The starting design is a nanobody that sets all three CDR loops against its target, RutC family protein PH0854 from Simkania. Nothing here is measured: the structures are predictions, and every binding effect is judged from them.

Target: MSEIQFVETNEAAQPLGHYSQAVIHNGVVYVATQLGIVPSKPIVVGSIEEQTYAALSNVQAILHAAGSDLTKVLKITIYLSDIQLWEQVNTVYMQFFKDHKPARGVIPCGTFHKGFQIAIDTIASL

Starting nanobody: QVQLVESGGGLVQAGGSLRLSCAASGSTDNIYYRGWYRQAPGKQRELVAAIYVFGRLEYADSVKGRFTLSRDNAKNTVYLQMNSLKPEDTAVYYCNVHKRRDYWGQGTQVTVSS

A model of the two together, with the target as the first chain:
């Protein structure tokens, strides 16, 4: 019987509610949705590029703490408050993923907590 | 971990110039911003200048037009060019890197004599 493992790290934004940064089950890492929050700093909404960088840095740190990394990302879903932001987001996204091409969704939606414009949901293997 | 090595401080007369350098080593990926803070005796540590990952610059009002922050990504180094120095600029200057948390250099003394 496999147990659910819970991931915690100080290298990423701390949870703002009742959830874990990630959970691991059957060799799969489920990363909680990440906003562009810079760890250990007051919450400030930066440019969309800065938000994307911070969100992906949080994902990367959480994956590392889980024993995974960005090359093992299976599915990534990018939620945007405005689809017109996609080009700027994609420029930063490509810097992080380089040659790795996970399954990807890009979904326009409403605004996020405190006015953030991007949220990133990630599923990876171990 | 990030290690920071500062250089370039010293004693200079008012109106003079100094250039501070800060080289970063260790795990230097995912740096959000880097720059300089300073702390004068009896004062709180304050931001002097920062450069964000995509080049956005921030300066304290007291140094705008006199100080210039630049970076050399190949050397993992930032520079603070300090011109038109005033006695009020006397402080310990700390190199700073934010990678998930703040990392600090040991500090370098800048003393501006009148």
């Amino acid at each position: 019987m496999s147990e659910i493992q819970f991931v915690e790290t100080n290298e990423a934004a701390q949870p703002l509610g009742h959830y874990s940064q990630a959970v691991i089950h059957n060799g799969v890492v489920y990363v909680a949705t990440q906003l562009g929050i810079v760890p250990s700093k007051p919450i400030v909404v930066g440019s969309i590029e800065e938000q994307t960088y911070a969100a992906l840095s949080n994902v990367q740190a959480i994956l590392h703490a889980a024993g995974s990394d960005l090359t093992k990302v299976l599915k990534i879903t990018i939620y945007l408050s405005d689809i017109q932001l996609w080009e700027q987001v994609n420029t930063v996204y490509m810097q992080f993923f380089k040659d790795h091409k996970p399954a990807r969704g890009v979904i326009p939606c409403g605004t996020f907590h405190k006015g953030f414009q991007i949220a990133i949901d990630t599923i990876a293997s171990l | 971990q990030v290690q920071l090595v500062e250089s370039g401080g010293g004693l200079v007369q008012a109106g003079g110039s100094l250039r501070l350098s800060c080289a970063a080593s260790g795990s230097t990926d995912n740096i959000y911003y880097r720059g300089w803070y300073r702390q004068a005796p009896g004062k709180q540590r304050e931001l002097v200048a920062a450069i964000y990952v995509f080049g956005r610059l921030e300066y304290a009002d007291s140094v705008k037009g006199r100080f210039t922050l630049s970076r050399d990504n190949a050397k993992n180094t930032v520079y603070l060019q300090m011109n038109s120095l005033k006695p009020e600029d006397t402080a310990v200057y700390y190199c700073n890197v934010h990678k998930r948390r703040d990392y600090w250099g040991q500090g370098t003394q800048v003393t501006v004599s009148s």

Numbering is sequential along each chain, not by an antibody scheme. In CDR1, Asn30, Ile31 and Tyr32 meet the target helix bearing Tyr53, Ser57 and Gln60, while Tyr33 reaches the target's loop residue Lys41. In CDR2, Val53 and Phe54 lie against target Tyr53, and Arg56 pairs with target Glu50. CDR3 contacts the target loops around Glu11 and Pro39. Each step makes substitutions in the baseline, the best nanobody so far.

## Step 1

Problem: What does N30R/Y33L in CDR1 do?

Solution: It is predicted to bind better and becomes the baseline. Arg30 gives up the asparagine's hydrogen bonds to the target helix and only grazes it. Leu33 still rests on target Lys41 but cannot hydrogen-bond to it, and CDR3 loses polar links to target Glu11. These contacts do not explain the gain.

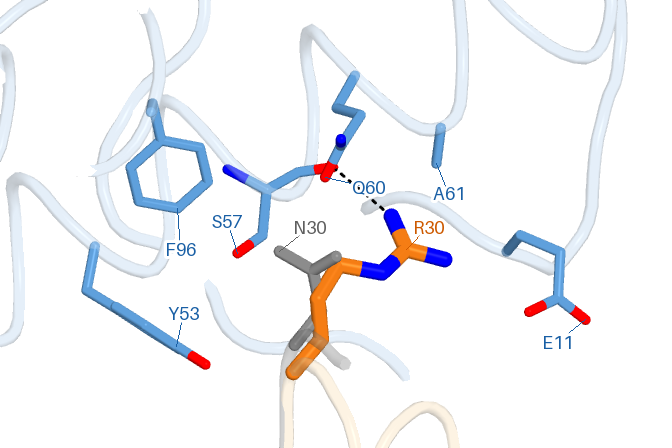
N30R near target Tyr53, Ser57 and Gln60, with the old side chain gray, the new one orange and the target blue. In every panel, a dashed line is a polar contact in that particular model; the text counts only contacts that most of the models share.

## Step 2

Problem: How does L33Q/R100S compare?

Solution: The pair is predicted to be advantageous and is carried forward. Gln33 restores a hydrogen bond to target Lys41. In CDR3, Ser100 replaces a salt bridge to target Glu11 with a hydrogen bond and keeps the backbone bond to target Ser40. Binder Tyr32 leaves target Glu50 for Pro39 and Ala54, so a better-seated CDR1 may contribute.

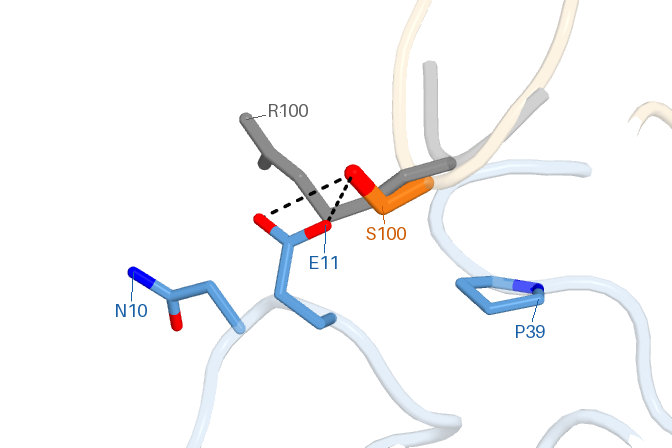
R100S beside target Asn10, Glu11 and Pro39.

## Step 3

Problem: What follows from R30Y/F54H?

Solution: The variant is predicted to bind far worse. Tyr30 keeps the arginine's packing, moving its hydrogen bond from target Gln60 to His64. The smaller, more polar His54 loses the phenylalanine's contact with target Glu50 and Val92, plausibly the greater cost.

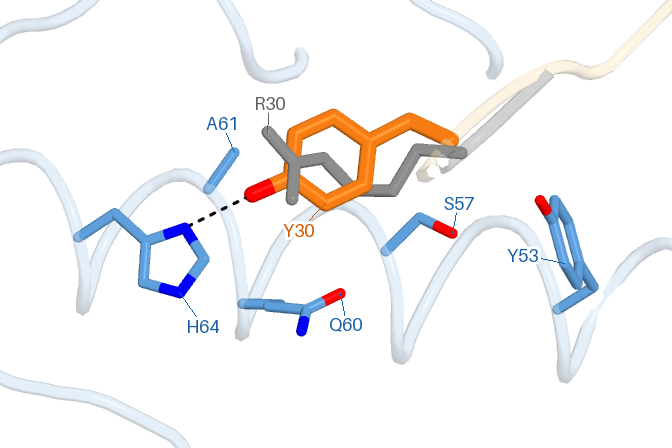
R30Y among target Ser57, Gln60, Ala61 and His64.

## Step 4

Problem: How does R30N/Q33E/Y52N/S100G fare?

Solution: It is predicted to be very damaging. Glu33 gains a salt bridge to target Lys41 and Asn52 a hydrogen bond to target Glu50. However, Asn30 and Tyr32 lose packing along the target helix, and Gly100 no longer bonds to the target loops. These losses apparently outweigh the new polar pairs.

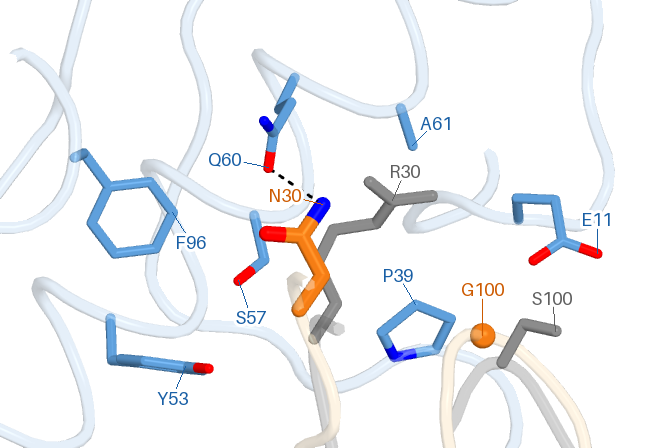
R30N and S100G with target Glu11, Pro39, Ser57 and Gln60.

## Step 5

Problem: What is the effect of Y32F/F54A?

Solution: Predicted binding is much worse. Phe32 keeps all the tyrosine's packing partners, whereas Ala54 is too short to reach target Tyr53 and Val92. The missing ring at 54 is the likelier cause.

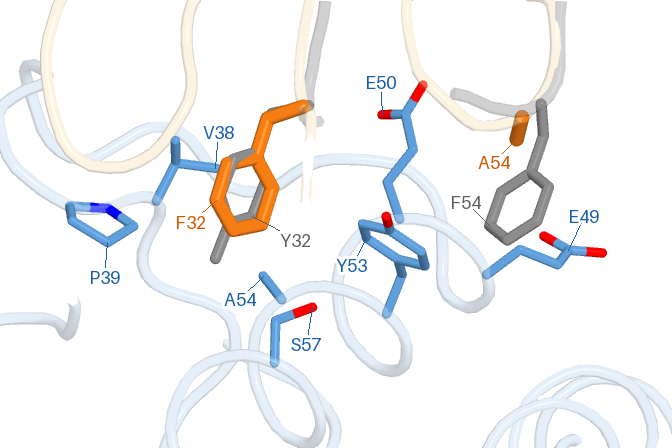
Y32F and F54A with target Val38, Glu49, Glu50 and Tyr53.

## Step 6

Problem: What happens with Q33R/F54R?

Solution: It is predicted to bind far worse, and no reliable pose emerges. Arg33 could repel target Lys41, the glutamine's former partner, while Arg54 puts charge where a ring covered target Tyr53 and Val92.

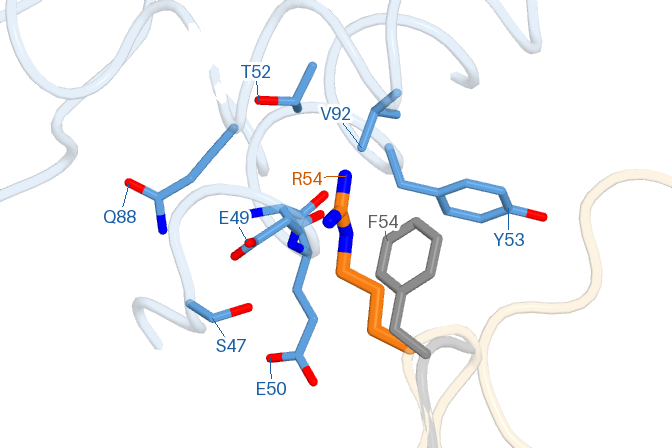
F54R overlaid on the baseline pose, near target Glu49, Glu50 and Tyr53.

## Step 7

Problem: Where does Y32K/S100M lead?

Solution: The pair is predicted to be highly damaging, leaving the placement uncertain. Lysine lacks the flat face that Tyr32 lays between the target's loop and helix, and methionine cannot reproduce the serine's hydrogen bond to target Glu11. Either could matter.

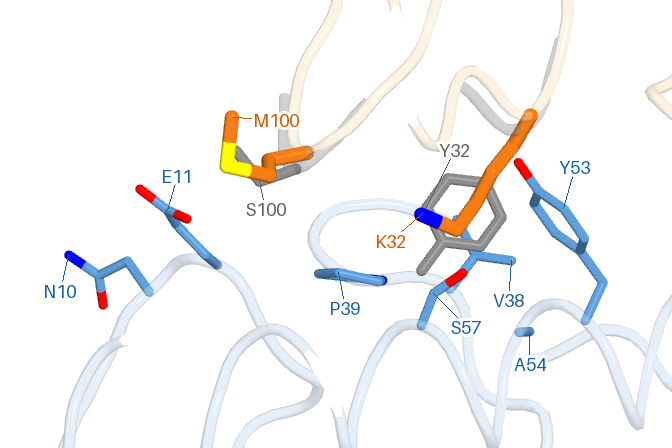
Y32K and S100M with target Glu11, Val38, Pro39 and Tyr53.

## Step 8

Problem: How does I31Y/H98T perform?

Solution: It is predicted to bind worse. Tyr31 keeps the backbone bond to target Tyr53. Thr98 trades the histidine's bond to the target's Pro39 backbone for one to Lys41, which binder Tyr37 and Asp102 also engage. Meanwhile Arg30 loses its helix packing, perhaps cancelling those gains.

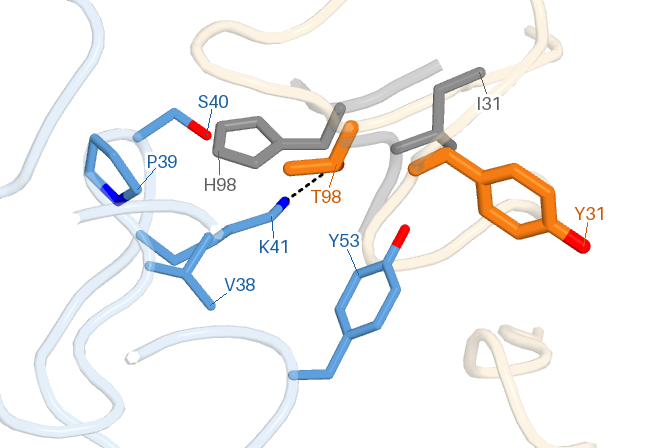
H98T and I31Y with target Pro39, Ser40, Lys41 and Tyr53.

## Step 9

Problem: What comes of I31M/Y32E/V53T/F54L?

Solution: The variant is predicted to bind much worse and has no dependable pose. The rings at 32 and 54 both go, and the valine touching target Tyr53 turns polar, probably stripping away too much nonpolar contact.

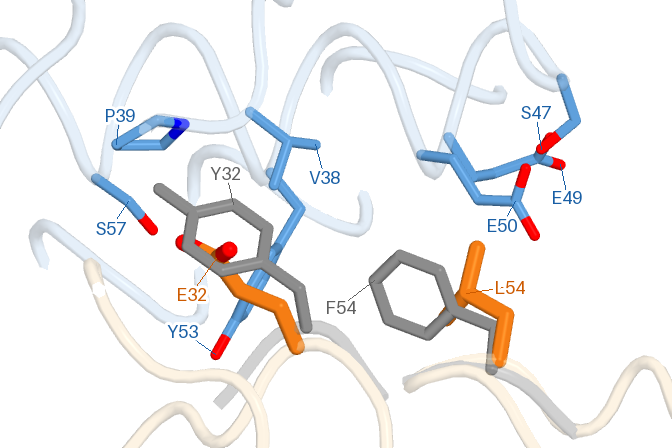
Y32E and F54L overlaid on the baseline pose, near target Val38, Glu50 and Tyr53.

## Step 10

Problem: What does Y32S/H98F change?

Solution: Predicted binding falls steeply, with no trustworthy arrangement. Serine is too small to span target Val38 and Tyr53 as tyrosine does, and the Phe98 ring cannot donate the histidine's hydrogen bond to target Pro39. Both may contribute.

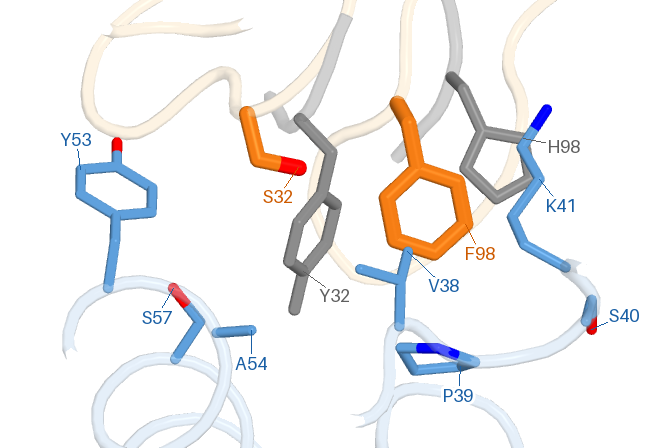
H98F and Y32S with target Val38, Pro39, Lys41 and Tyr53.

## Step 11

Problem: How does D29L/R30T/I31M/Y32E, all in CDR1, turn out?

Solution: It is predicted to be severely damaging, and the docking is unresolved. Asp29 has no stable contact to lose and Ile31 bonds through its backbone, so suspicion falls on removing the Arg30 and Tyr32 side chains from the target helix.

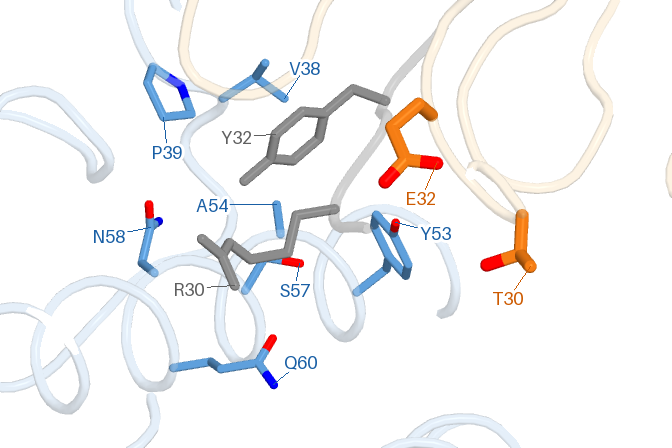
Y32E and R30T overlaid on the baseline pose, near target Tyr53, Ser57 and Gln60.

## Step 12

Problem: What results from F54I/K99V?

Solution: The pair is predicted to bind far worse, without a convincing pose. Lys99 only brushes target Pro39 in the baseline, which points toward position 54. Branched isoleucine is hydrophobic but may not match a flat ring's fit against target Tyr53.

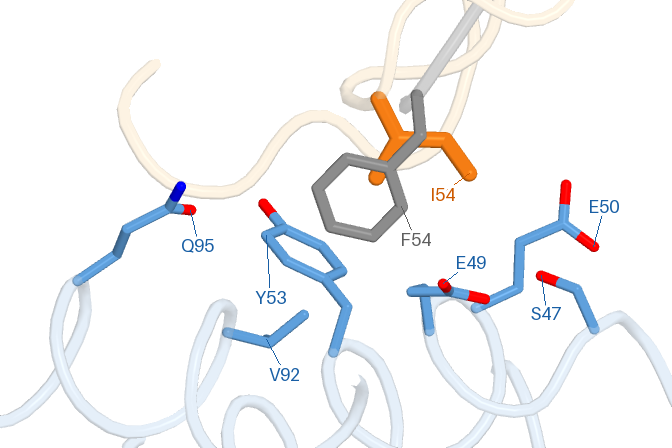
F54I among target Glu49, Glu50, Tyr53 and Val92.

## Step 13

Problem: How does Y32D/R56T affect the design?

Solution: It is predicted to be strongly damaging, and its position on the target is unclear. Asp32 would bring a short, charged group to a largely nonpolar patch, and Thr56 cannot keep the arginine's salt bridge to target Glu50.

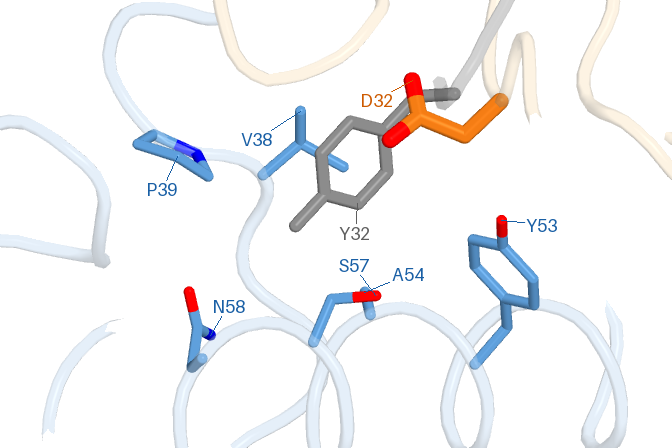
Y32D near target Val38, Pro39, Tyr53 and Ala54.

## Step 14

Problem: What about D29S/Y32F/F54K/K99R?

Solution: This set is predicted to bind much worse and yields no settled pose. Positions 29 and 99 contribute little contact, and Phe32 kept its packing in step 5. Lys54 is therefore the main suspect, despite the nearby target glutamates.

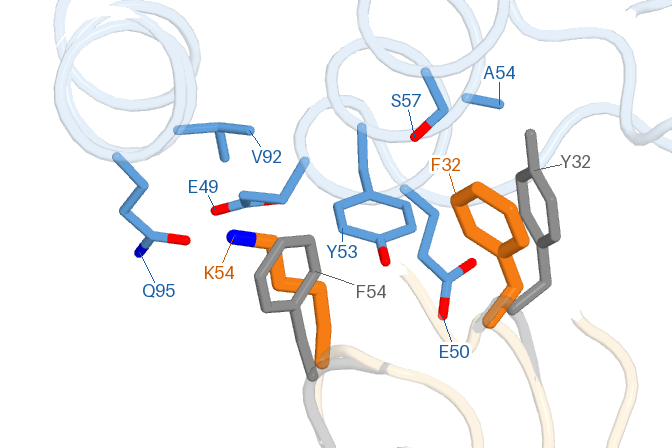
Y32F and F54K overlaid on the baseline pose, near target Glu49, Glu50 and Tyr53.

## Step 15

Problem: How does I31A/F54Y measure up?

Solution: It is predicted to bind worse. Ala31 preserves the backbone bond to target Tyr53. Tyr54 retains most of the phenylalanine's packing and hydrogen-bonds to target Gln95, but leaves Glu50, while binder Gln33 releases target Lys41. Keeping a large ring may explain why the drop is milder than with other replacements at 54.

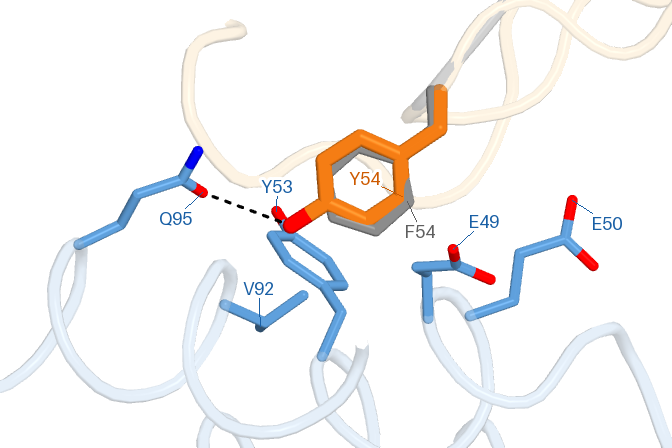
F54Y among target Glu49, Tyr53, Val92 and Gln95.

## Step 16

Problem: What does R56H/S100R do?

Solution: Predicted binding is far worse, and the pose is in doubt. Arginine at 100 was accommodated in the starting design, so the likelier problem is His56, a short, mostly neutral stand-in for the arginine paired with target Glu50.

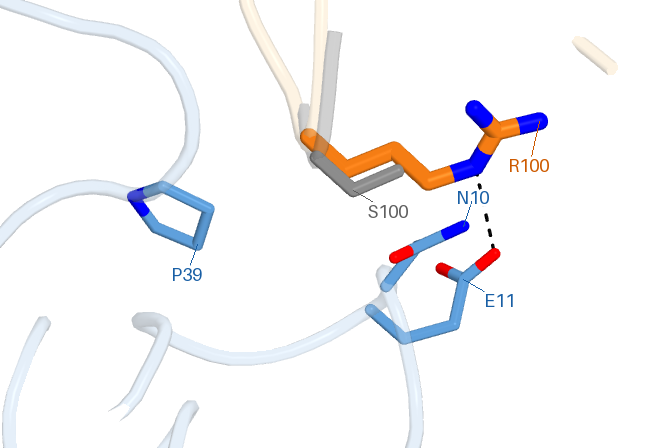
S100R beside target Asn10, Glu11 and Pro39.

## Step 17

Problem: How does Y32W/R34M/Y52L/S100Y fare?

Solution: It is predicted to bind better and becomes the baseline. Trp32 keeps target Val38 and Tyr53, exchanging Pro39, Ala54 and Ser57 for Lys41 and Glu50. Tyr100 loses the serine's hydrogen bond to target Glu11 but rests on Glu11 and Pro39, still bonding to Ser40 through its backbone. Met34 and Leu52 make little or no contact, and Gln33 lets go of target Lys41. The larger rings plausibly drive the gain, though neither is tested alone.

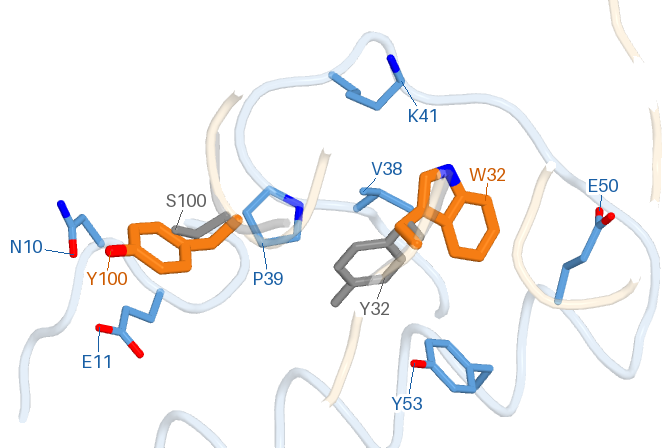
Y32W and S100Y with target Glu11, Val38, Pro39, Lys41 and Tyr53.

## Step 18

Problem: What follows from R30N/Y100G?

Solution: The pair is predicted to be damaging. Asn30 hydrogen-bonds to target Tyr53 and Gln60 and touches Phe96, but surrenders the arginine's packing along the helix. Gly100 loses both the ring's packing and the bond to target Ser40. A regained salt bridge between binder Arg101 and target Glu11 seems not to compensate.

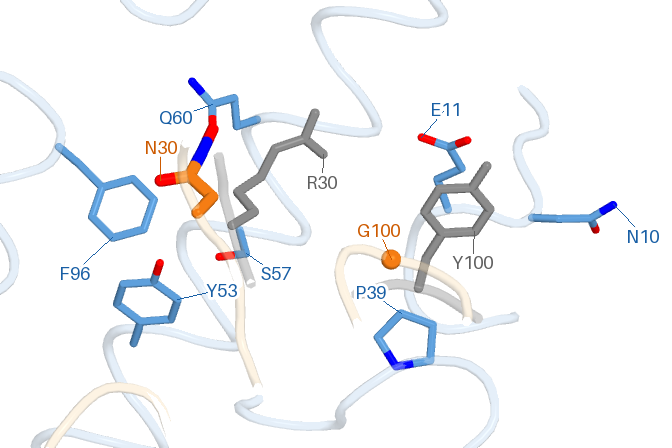
R30N and Y100G with target Glu11, Pro39, Tyr53 and Gln60.

## What the target wants

The best design comes from step 17 and carries N30R/Y32W/Y33Q/R34M/Y52L/R100Y relative to the start. It is predicted to bind far better than the starting nanobody, with a confidently modelled interface.

Final nanobody: QVQLVESGGGLVQAGGSLRLSCAASGSTDRIWQMGWYRQAPGKQRELVAAILVFGRLEYADSVKGRFTLSRDNAKNTVYLQMNSLKPEDTAVYYCNVHKYRDYWGQGTQVTVSS

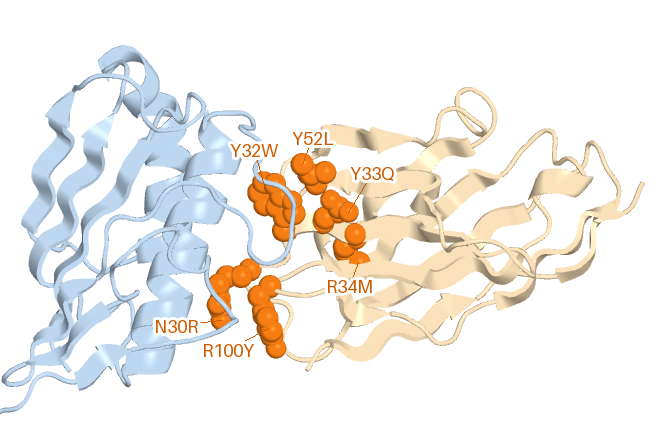
The final complex, with the target pale blue, the binder pale orange and side chains that differ from the start as orange spheres.

Substitutions always come in groups, so preferences at single positions are inferences. The predictions favor surrounding target Tyr53 with a large aromatic at binder position 32, phenylalanine at 54, valine at 53 and a backbone hydrogen bond from 31. On either side, they favor Arg30 lying along target Ser57, Gln60 and Ala61, and Arg56 pairing with target Glu50. At the target loops, they favor His98 bonding to the Pro39 backbone, and a residue at 100 that bonds to Ser40 and packs on Glu11, as tyrosine and serine do.

They argue against small or charged residues at 32, replacing Phe54 or Arg56, and glycine at 100. Extra hydrogen bonds or salt bridges generally do not rescue predicted binding when that packing is lost.